Engineer: A glutamate on a loop of the target sits beside a largely hydrophobic helical surface, and our 94-residue minibinder is modelled against both. The target is an aryl-sulfate sulfotransferase from Paracoccaceae, possibly just one domain of it.

Target sequence: MLSRPKKRSLTLRKHKTSVTLEEDFWKSFQEIASKQKKGINELASEIDYERGQNCGLASAIRLYILNYFKIQKSNLLQEDNSN

Starting binder sequence: SPELERKIRELRDFARLVKDIADNFPPFTKEDRELAEELVKAFENGDAEKIREIAEKMLERFKDFDSTPYRLMKALLKSFLFLLEDIKKIKEAQ

Predicted complex (target, then binder):
Amino acid sequence: MLSRPKKRSLTLRKHKTSVTLEEDFWKSFQEIASKQKKGINELASEIDYERGQNCGLASAIRLYILNYFKIQKSNLLQEDNSN
Amino acid sequence: SPELERKIRELRDFARLVKDIADNFPPFTKEDRELAEELVKAFENGDAEKIREIAEKMLERFKDFDSTPYRLMKALLKSFLFLLEDIKKIKEAQ
Repeated sequence: MLSRPKKRSLTLRKHKTSVTLEEDFWKSFQEIASKQKKGINELASEIDYERGQNCGLASAIRLYILNYFKIQKSNLLQEDNSN
Repeated sequence: SPELERKIRELRDFARLVKDIADNFPPFTKEDRELAEELVKAFENGDAEKIREIAEKMLERFKDFDSTPYRLMKALLKSFLFLLEDIKKIKEAQ
């Protein structure tokens, strides 16, 4: 039985909200926040501020995570090529 | 209903993310991108059975791959299938 996405509580600057995220996305979000030395709510607030009206907060967080790994992989490839 | 509308918007967002991953991450092939495009088209046509068929085909293709891009793709596809079931139940209740 596959696990359903779980509701995650967030506090954005002035109010509480929630997002429904898959476990793998939530774990990745926590790792990214930790690597950037930021709290989860701080990173979510930055994403919420920058998201367009075309997607909800949960979708914006997923896109952020994917772009983070895409940029990270590109940097590793560049360093390998300089050898 | 507002609940149904929210879930349909989420389904659209999932379809867009699946296509974006397939288009932009290195491990995904031309065939994977074509399947992702078919998924978006099936969503645009409102063809729930085709959406399900494509999502399940992609999950089967990726079942033995566990690098981060594949794990995130599979999580999206699974959420996609759960969301389809939720939409079906809402429509049947109305």

Analyst: All the structures and binding effects here come from computation, and only experiments could confirm them.

Engineer: Each variant is compared with the template, meaning the best design so far. Binder Thr68, on helix 4, rests against target Phe69. What does Thr68→Arg do?

Analyst: Predicted affinity rises sharply, and this variant becomes the template. Arg68 keeps the Phe69 contact and adds a hydrogen bond to target Ser28 and a salt bridge to Glu31, although binder Leu72 loses touch with Phe69. Arginine's length probably lets it lie along the ring while its charged tip reaches polar partners.

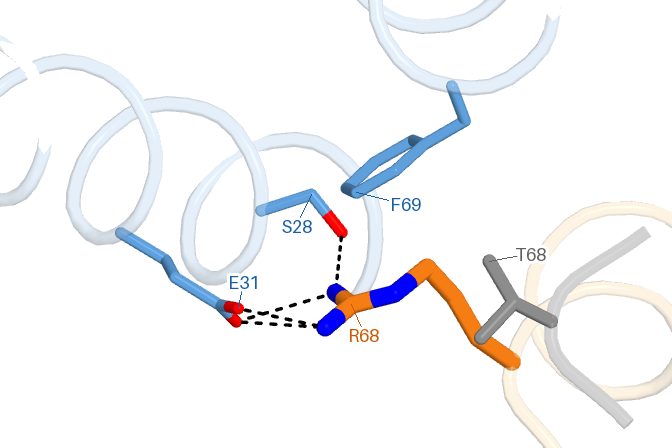
Thr68→Arg, with the old side chain gray, the new one orange, and target Ser28, Glu31 and Phe69 blue. Here and below, any dashes link polar atoms that lie close in one sampled model; the description keeps to bonds found in a majority of the models.

Engineer: On the same helix, Ser79 touches and hydrogen-bonds to that loop glutamate, target Glu22. How does Ser79→Arg fare?

Analyst: It is computed to be unfavorable, so serine stays. Arg79 forms a salt bridge with Glu22 and touches target Pro5, but it also comes near target Arg62. Repulsion and extra bulk may outweigh the new charge pair.

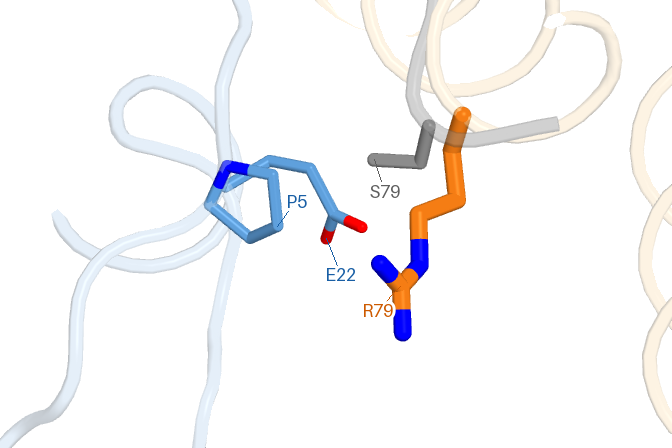
Ser79→Arg beside target Pro5 and Glu22.

Engineer: Binder Leu17, on helix 1, lies against target Arg62, while Phe82, on helix 4, covers target Leu2, Ser3 and Arg4. What about Leu17→Lys/Phe82→Asn?

Analyst: The pair is expected to hurt badly and is dropped. No reliable bound arrangement emerges, so the new contacts are unknown. Lysine could repel Arg62 and asparagine gives up a broad packing surface, but neither can be blamed separately.

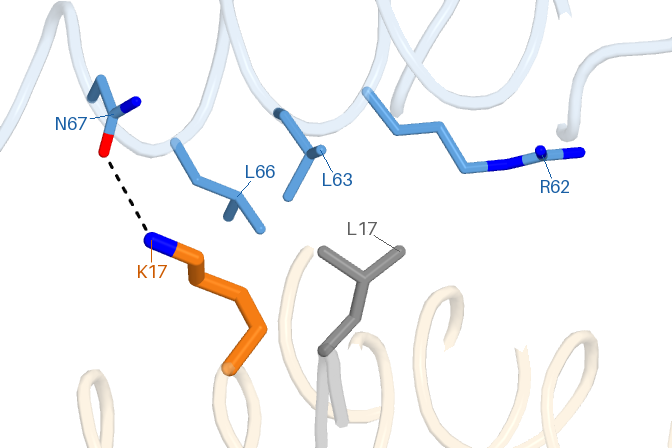
Leu17→Lys with target Arg62, Leu63, Leu66 and Asn67.

Engineer: The template's Arg68 engages target Ser28, Glu31 and Phe69. What happens with Arg68→Ala?

Analyst: Predicted affinity falls steeply, and arginine is retained. The binder can no longer be placed with confidence. A methyl group cannot supply either polar interaction, which supports the idea that Arg68 anchors this part of the interface.

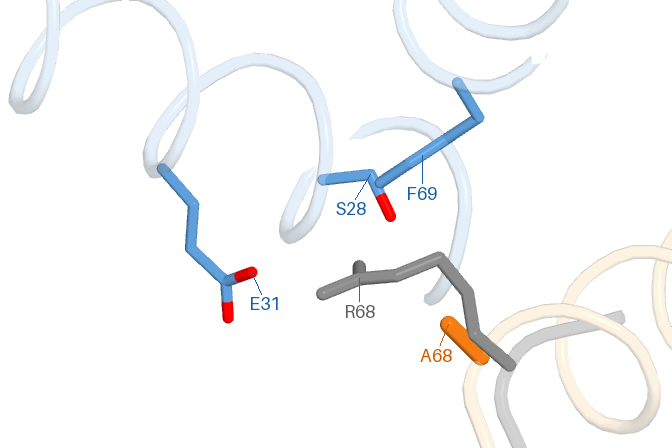
Arg68→Ala with target Ser28, Glu31 and Phe69.

Engineer: One helical turn along, binder Arg71 lies against target Asp24 and forms a salt bridge with it. And Arg71→Tyr?

Analyst: That replacement is predicted to destabilize the complex greatly, so Arg71 stays. Tyrosine still touches Asp24 but cannot pair with its charge, which is the likely cost. Elsewhere, binder Glu10 gains a salt bridge to target Arg62 and binder Phe82 reaches target Pro5, while binder Phe25 loses target Leu66.

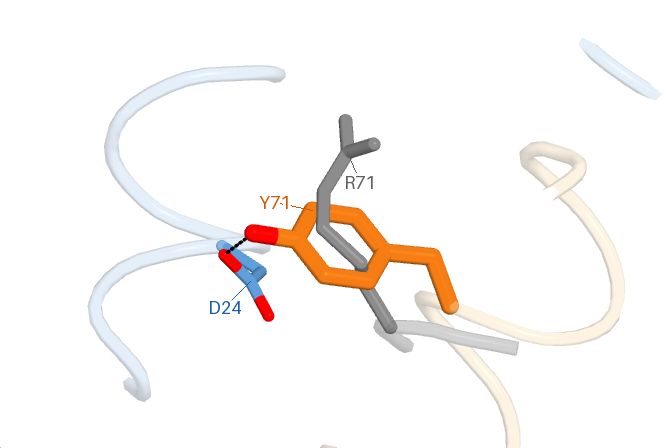
Arg71→Tyr next to target Asp24.

Engineer: The binder's Phe25, in a loop, contacts target Leu66, Phe69 and Lys70. Its Leu72, on helix 4, meets target Asp24 and the target's own Phe25. How does Phe25→Met/Leu72→Val compare?

Analyst: It is computed to be strongly unfavorable, leaving the template unchanged. There is no dependable model of the bound state. Trading a ring for a flexible chain and shortening the leucine may both loosen hydrophobic packing, in unknown proportions.

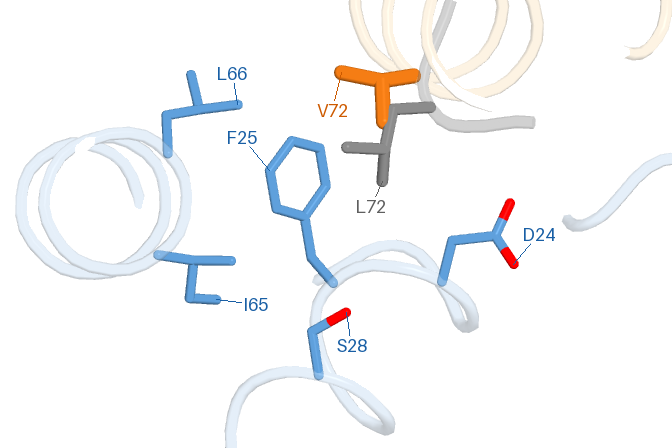
Leu72→Val among target Asp24, Phe25, Ser28, Ile65 and Leu66.

Engineer: Back at binder Phe82, against target Leu2, Ser3 and Arg4, what comes of Phe82→Trp?

Analyst: Predicted affinity is essentially unchanged, and the template keeps phenylalanine. Tryptophan covers target Ser3, Arg4 and Pro5, exchanging Leu2 for Pro5. This stretch of loop seems to accept either aromatic face.

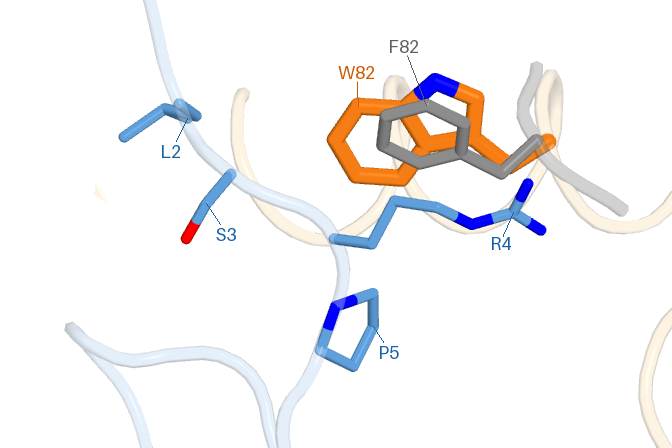
Phe82→Trp along target Leu2, Ser3, Arg4 and Pro5.

Engineer: Take binder Phe25 again, on target Leu66, Phe69 and Lys70, and binder Leu72, on target Asp24 and Phe25. What about Phe25→Tyr/Leu72→Ser?

Analyst: Predicted affinity falls a long way, and neither replacement is kept. Tyr25 hydrogen-bonds to the backbone of Leu66 and touches Leu66 and Lys70, but not Phe69. Ser72 only grazes target Asp24, Phe25 and Leu66. Binder Pro26, Arg71 and Phe82 also lose their packing against target Lys73, Asp24 and Leu2, respectively. Small, polar serine may leave the interface underfilled, though tyrosine could contribute to the loss.

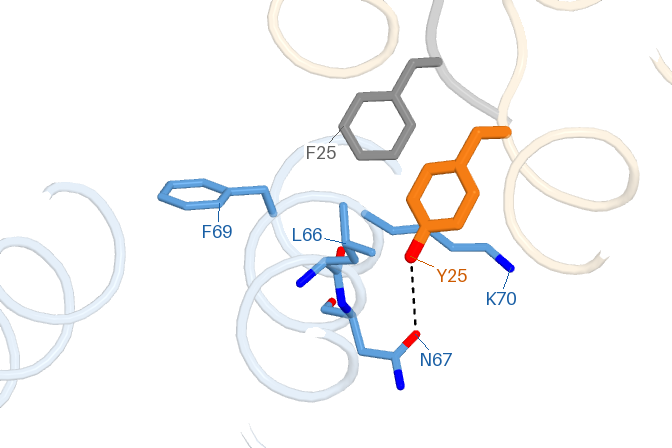
Phe25→Tyr with target Leu66, Asn67, Phe69 and Lys70.

Engineer: With binder Ser79 hydrogen-bonded to target Glu22, what is the effect of Ser79→Pro?

Analyst: It is expected to hurt severely, so serine remains. Proline makes no lasting target contact. Binder Lys78 also loses target Leu2, binder Phe82 loses target Ser3, and binder Asp86 loses its salt bridge to target Arg4. Lacking a backbone amide hydrogen, proline probably distorts helix 4 and displaces its neighbors.

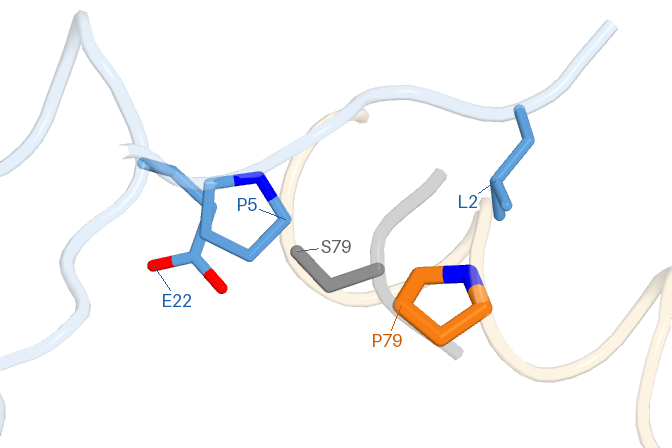
Ser79→Pro near target Leu2, Pro5 and Glu22.

Engineer: On helix 1, binder Phe14 leans on target Arg62. How does Phe14→His turn out?

Analyst: It is predicted to stabilize the complex and joins the template. His14 hydrogen-bonds to target Glu22 in place of the Arg62 contact. A ring that can donate a hydrogen bond plausibly suits this charged spot better than a nonpolar one.

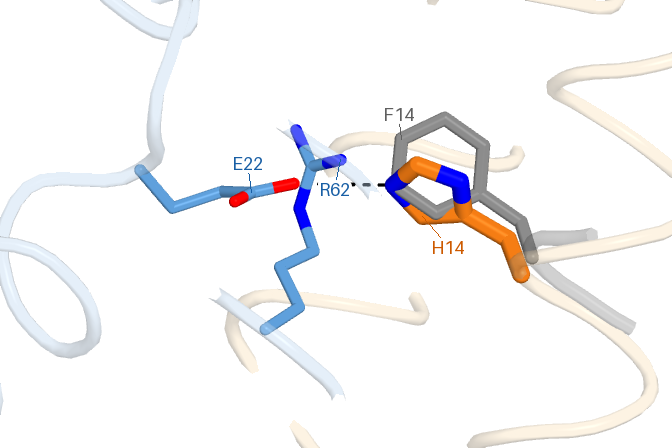
Phe14→His with target Glu22 and Arg62.

Engineer: Binder Phe25 now touches target Phe69 and Lys70, and Leu76, on helix 4, sits against target Phe25. What does Phe25→Trp/Leu76→Gln give?

Analyst: This variant is computed to be unfavorable and is set aside. Trp25 contacts target Leu66, Phe69 and Lys70. Gln76 still touches target Phe25 and hydrogen-bonds to Glu22, while binder His14 loses its bond to that glutamate. Glutamine may compete with histidine and be too polar for the neighboring ring, but its effect cannot be separated from tryptophan's.

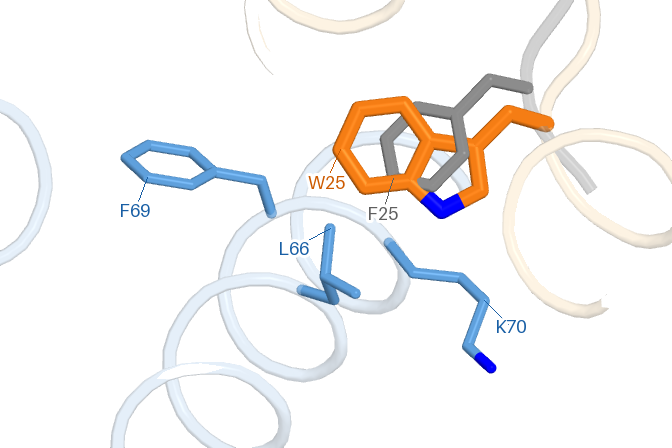
Phe25→Trp with target Leu66, Phe69 and Lys70.

Engineer: What about Ser79→Met, at the binder serine that bonds to target Glu22?

Analyst: Predicted affinity falls, and Ser79 is kept. Methionine touches target Pro5 but leaves Glu22. Together with the arginine and proline results, this suggests a need for a small hydrogen-bond donor that the helix can accommodate.

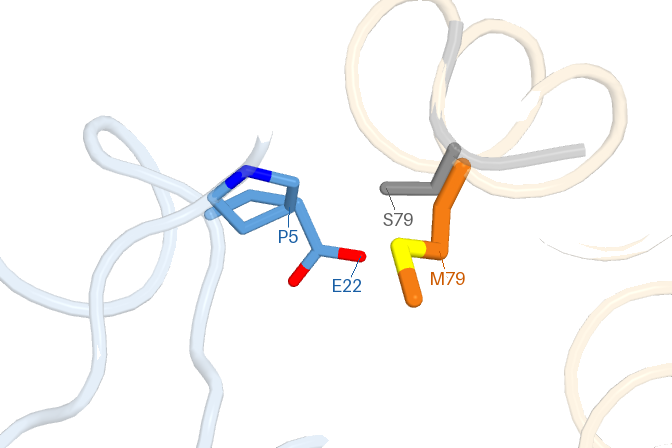
Ser79→Met beside target Pro5 and Glu22.

Engineer: On helix 1, binder Asp20 forms a salt bridge with target Lys70, and binder Ile21 touches target Leu66. How does Asp20→Phe/Ile21→Val do?

Analyst: The pair is expected to help, and both enter the template. Phe20 lies against target Leu63 and Leu66, and Val21 keeps the Leu66 contact. Binder Asn24 gains a hydrogen bond to Lys70, and binder Leu72 reaches Leu66. Covering the leucines while Lys70 finds another partner may more than repay the lost salt bridge, though the credit belongs to the replacements jointly.

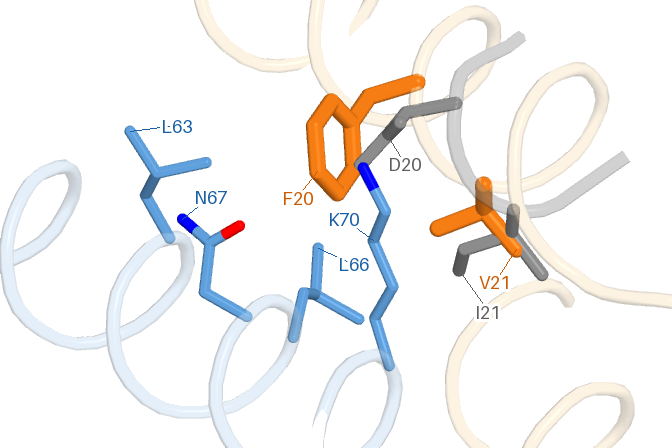
Asp20→Phe/Ile21→Val with target Leu63, Leu66, Asn67 and Lys70.

Engineer: Binder Phe80, on helix 4, has no persistent target contact, while Phe82 still covers target Leu2, Ser3 and Arg4. What about Phe80→Ile/Phe82→Trp?

Analyst: Predicted affinity rises, making this the template. Ile80 also lacks a persistent contact, and Trp82 covers target Ser3, Arg4 and Pro5, as it does in the neutral single replacement. The contacts do not explain the gain. Ile80 might adjust the binder's internal packing, but it is never tried alone, and the template differs between the two comparisons.

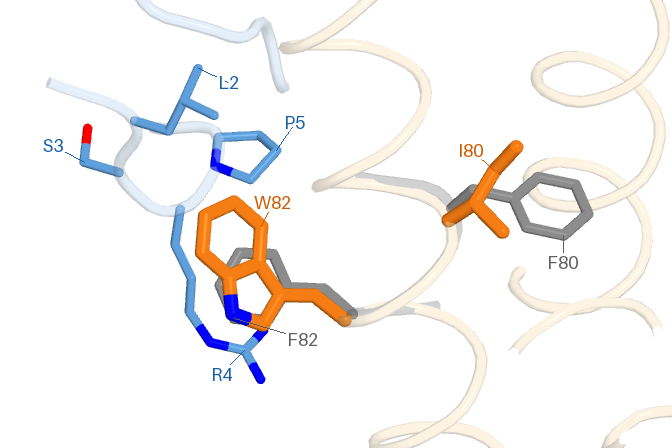
Phe80→Ile/Phe82→Trp with target Leu2, Ser3, Arg4 and Pro5.

Engineer: Farther along helix 4, binder Lys89 has no regular partner on the target. What does Lys89→Glu do?

Analyst: It is computed to be about neutral, so lysine stays. Glutamate finds no partner either, which probably explains why reversing the charge matters so little.

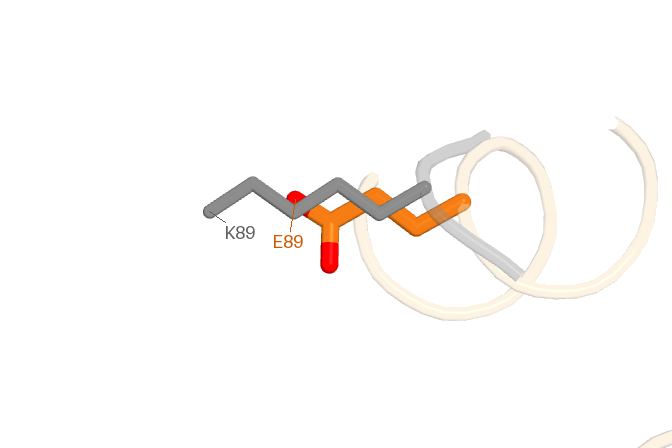
Lys89→Glu, with no target residue close enough to be drawn.

Engineer: Binder Trp82 lies across target Ser3, Arg4 and Pro5. And Trp82→Arg?

Analyst: That is predicted to destabilize the complex, and tryptophan is retained. Arg82 still touches Arg4 and Pro5, but loses Ser3 and brings its positive charge close to Arg4. Repulsion and the missing aromatic face are the likely causes.

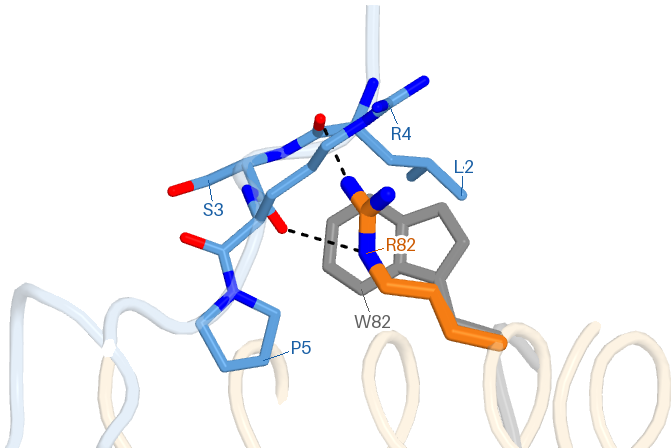
Trp82→Arg along target Leu2, Ser3, Arg4 and Pro5.

Engineer: Which design comes out best overall?

Analyst: The one carrying Phe14→His/Asp20→Phe/Ile21→Val/Thr68→Arg/Phe80→Ile/Phe82→Trp. Its predicted binding is far better than the starting design's, and its interface is modelled with confidence.

Its sequence is: SPELERKIRELRDHARLVKFVADNFPPFTKEDRELAEELVKAFENGDAEKIREIAEKMLERFKDFDSRPYRLMKALLKSILWLLEDIKKIKEAQ

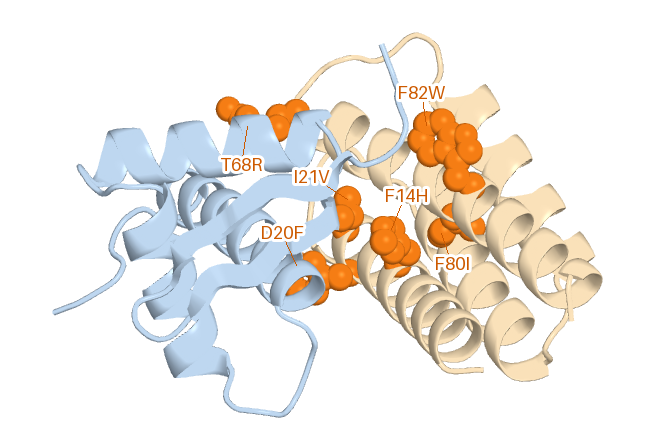
The whole final complex, with the target pale blue, the binder pale orange, and side chains that differ from the start as orange spheres.

Engineer: What does this target want from a binder?

Analyst: The predictions favor a well-filled hydrophobic center. Binder Leu17, Phe20, Val21, Phe25 and Leu72 gather around target Leu66, with Leu17 and Phe20 also covering target Leu63, while binder Leu72, Ala75 and Leu76 cover target Phe25. An aromatic ring at binder position 82 suits the target's N-terminal loop.

Around that center, they favor matched polar partners. Arginines at binder positions 68 and 71 pair with target Glu31 and Asp24, and histidine at 14 and serine at 79 hydrogen-bond to target Glu22. Binder Glu85 and Asp86 are modelled pairing with target Arg4, though no variant tests them directly.

They disfavor removing either of those binder arginines, placing positive charge near target Arg4 or Arg62, and putting proline or a long side chain at binder position 79. Smaller or more polar residues at binder positions 72 and 76 also look costly, although that evidence comes only from variants that change binder Phe25 as well.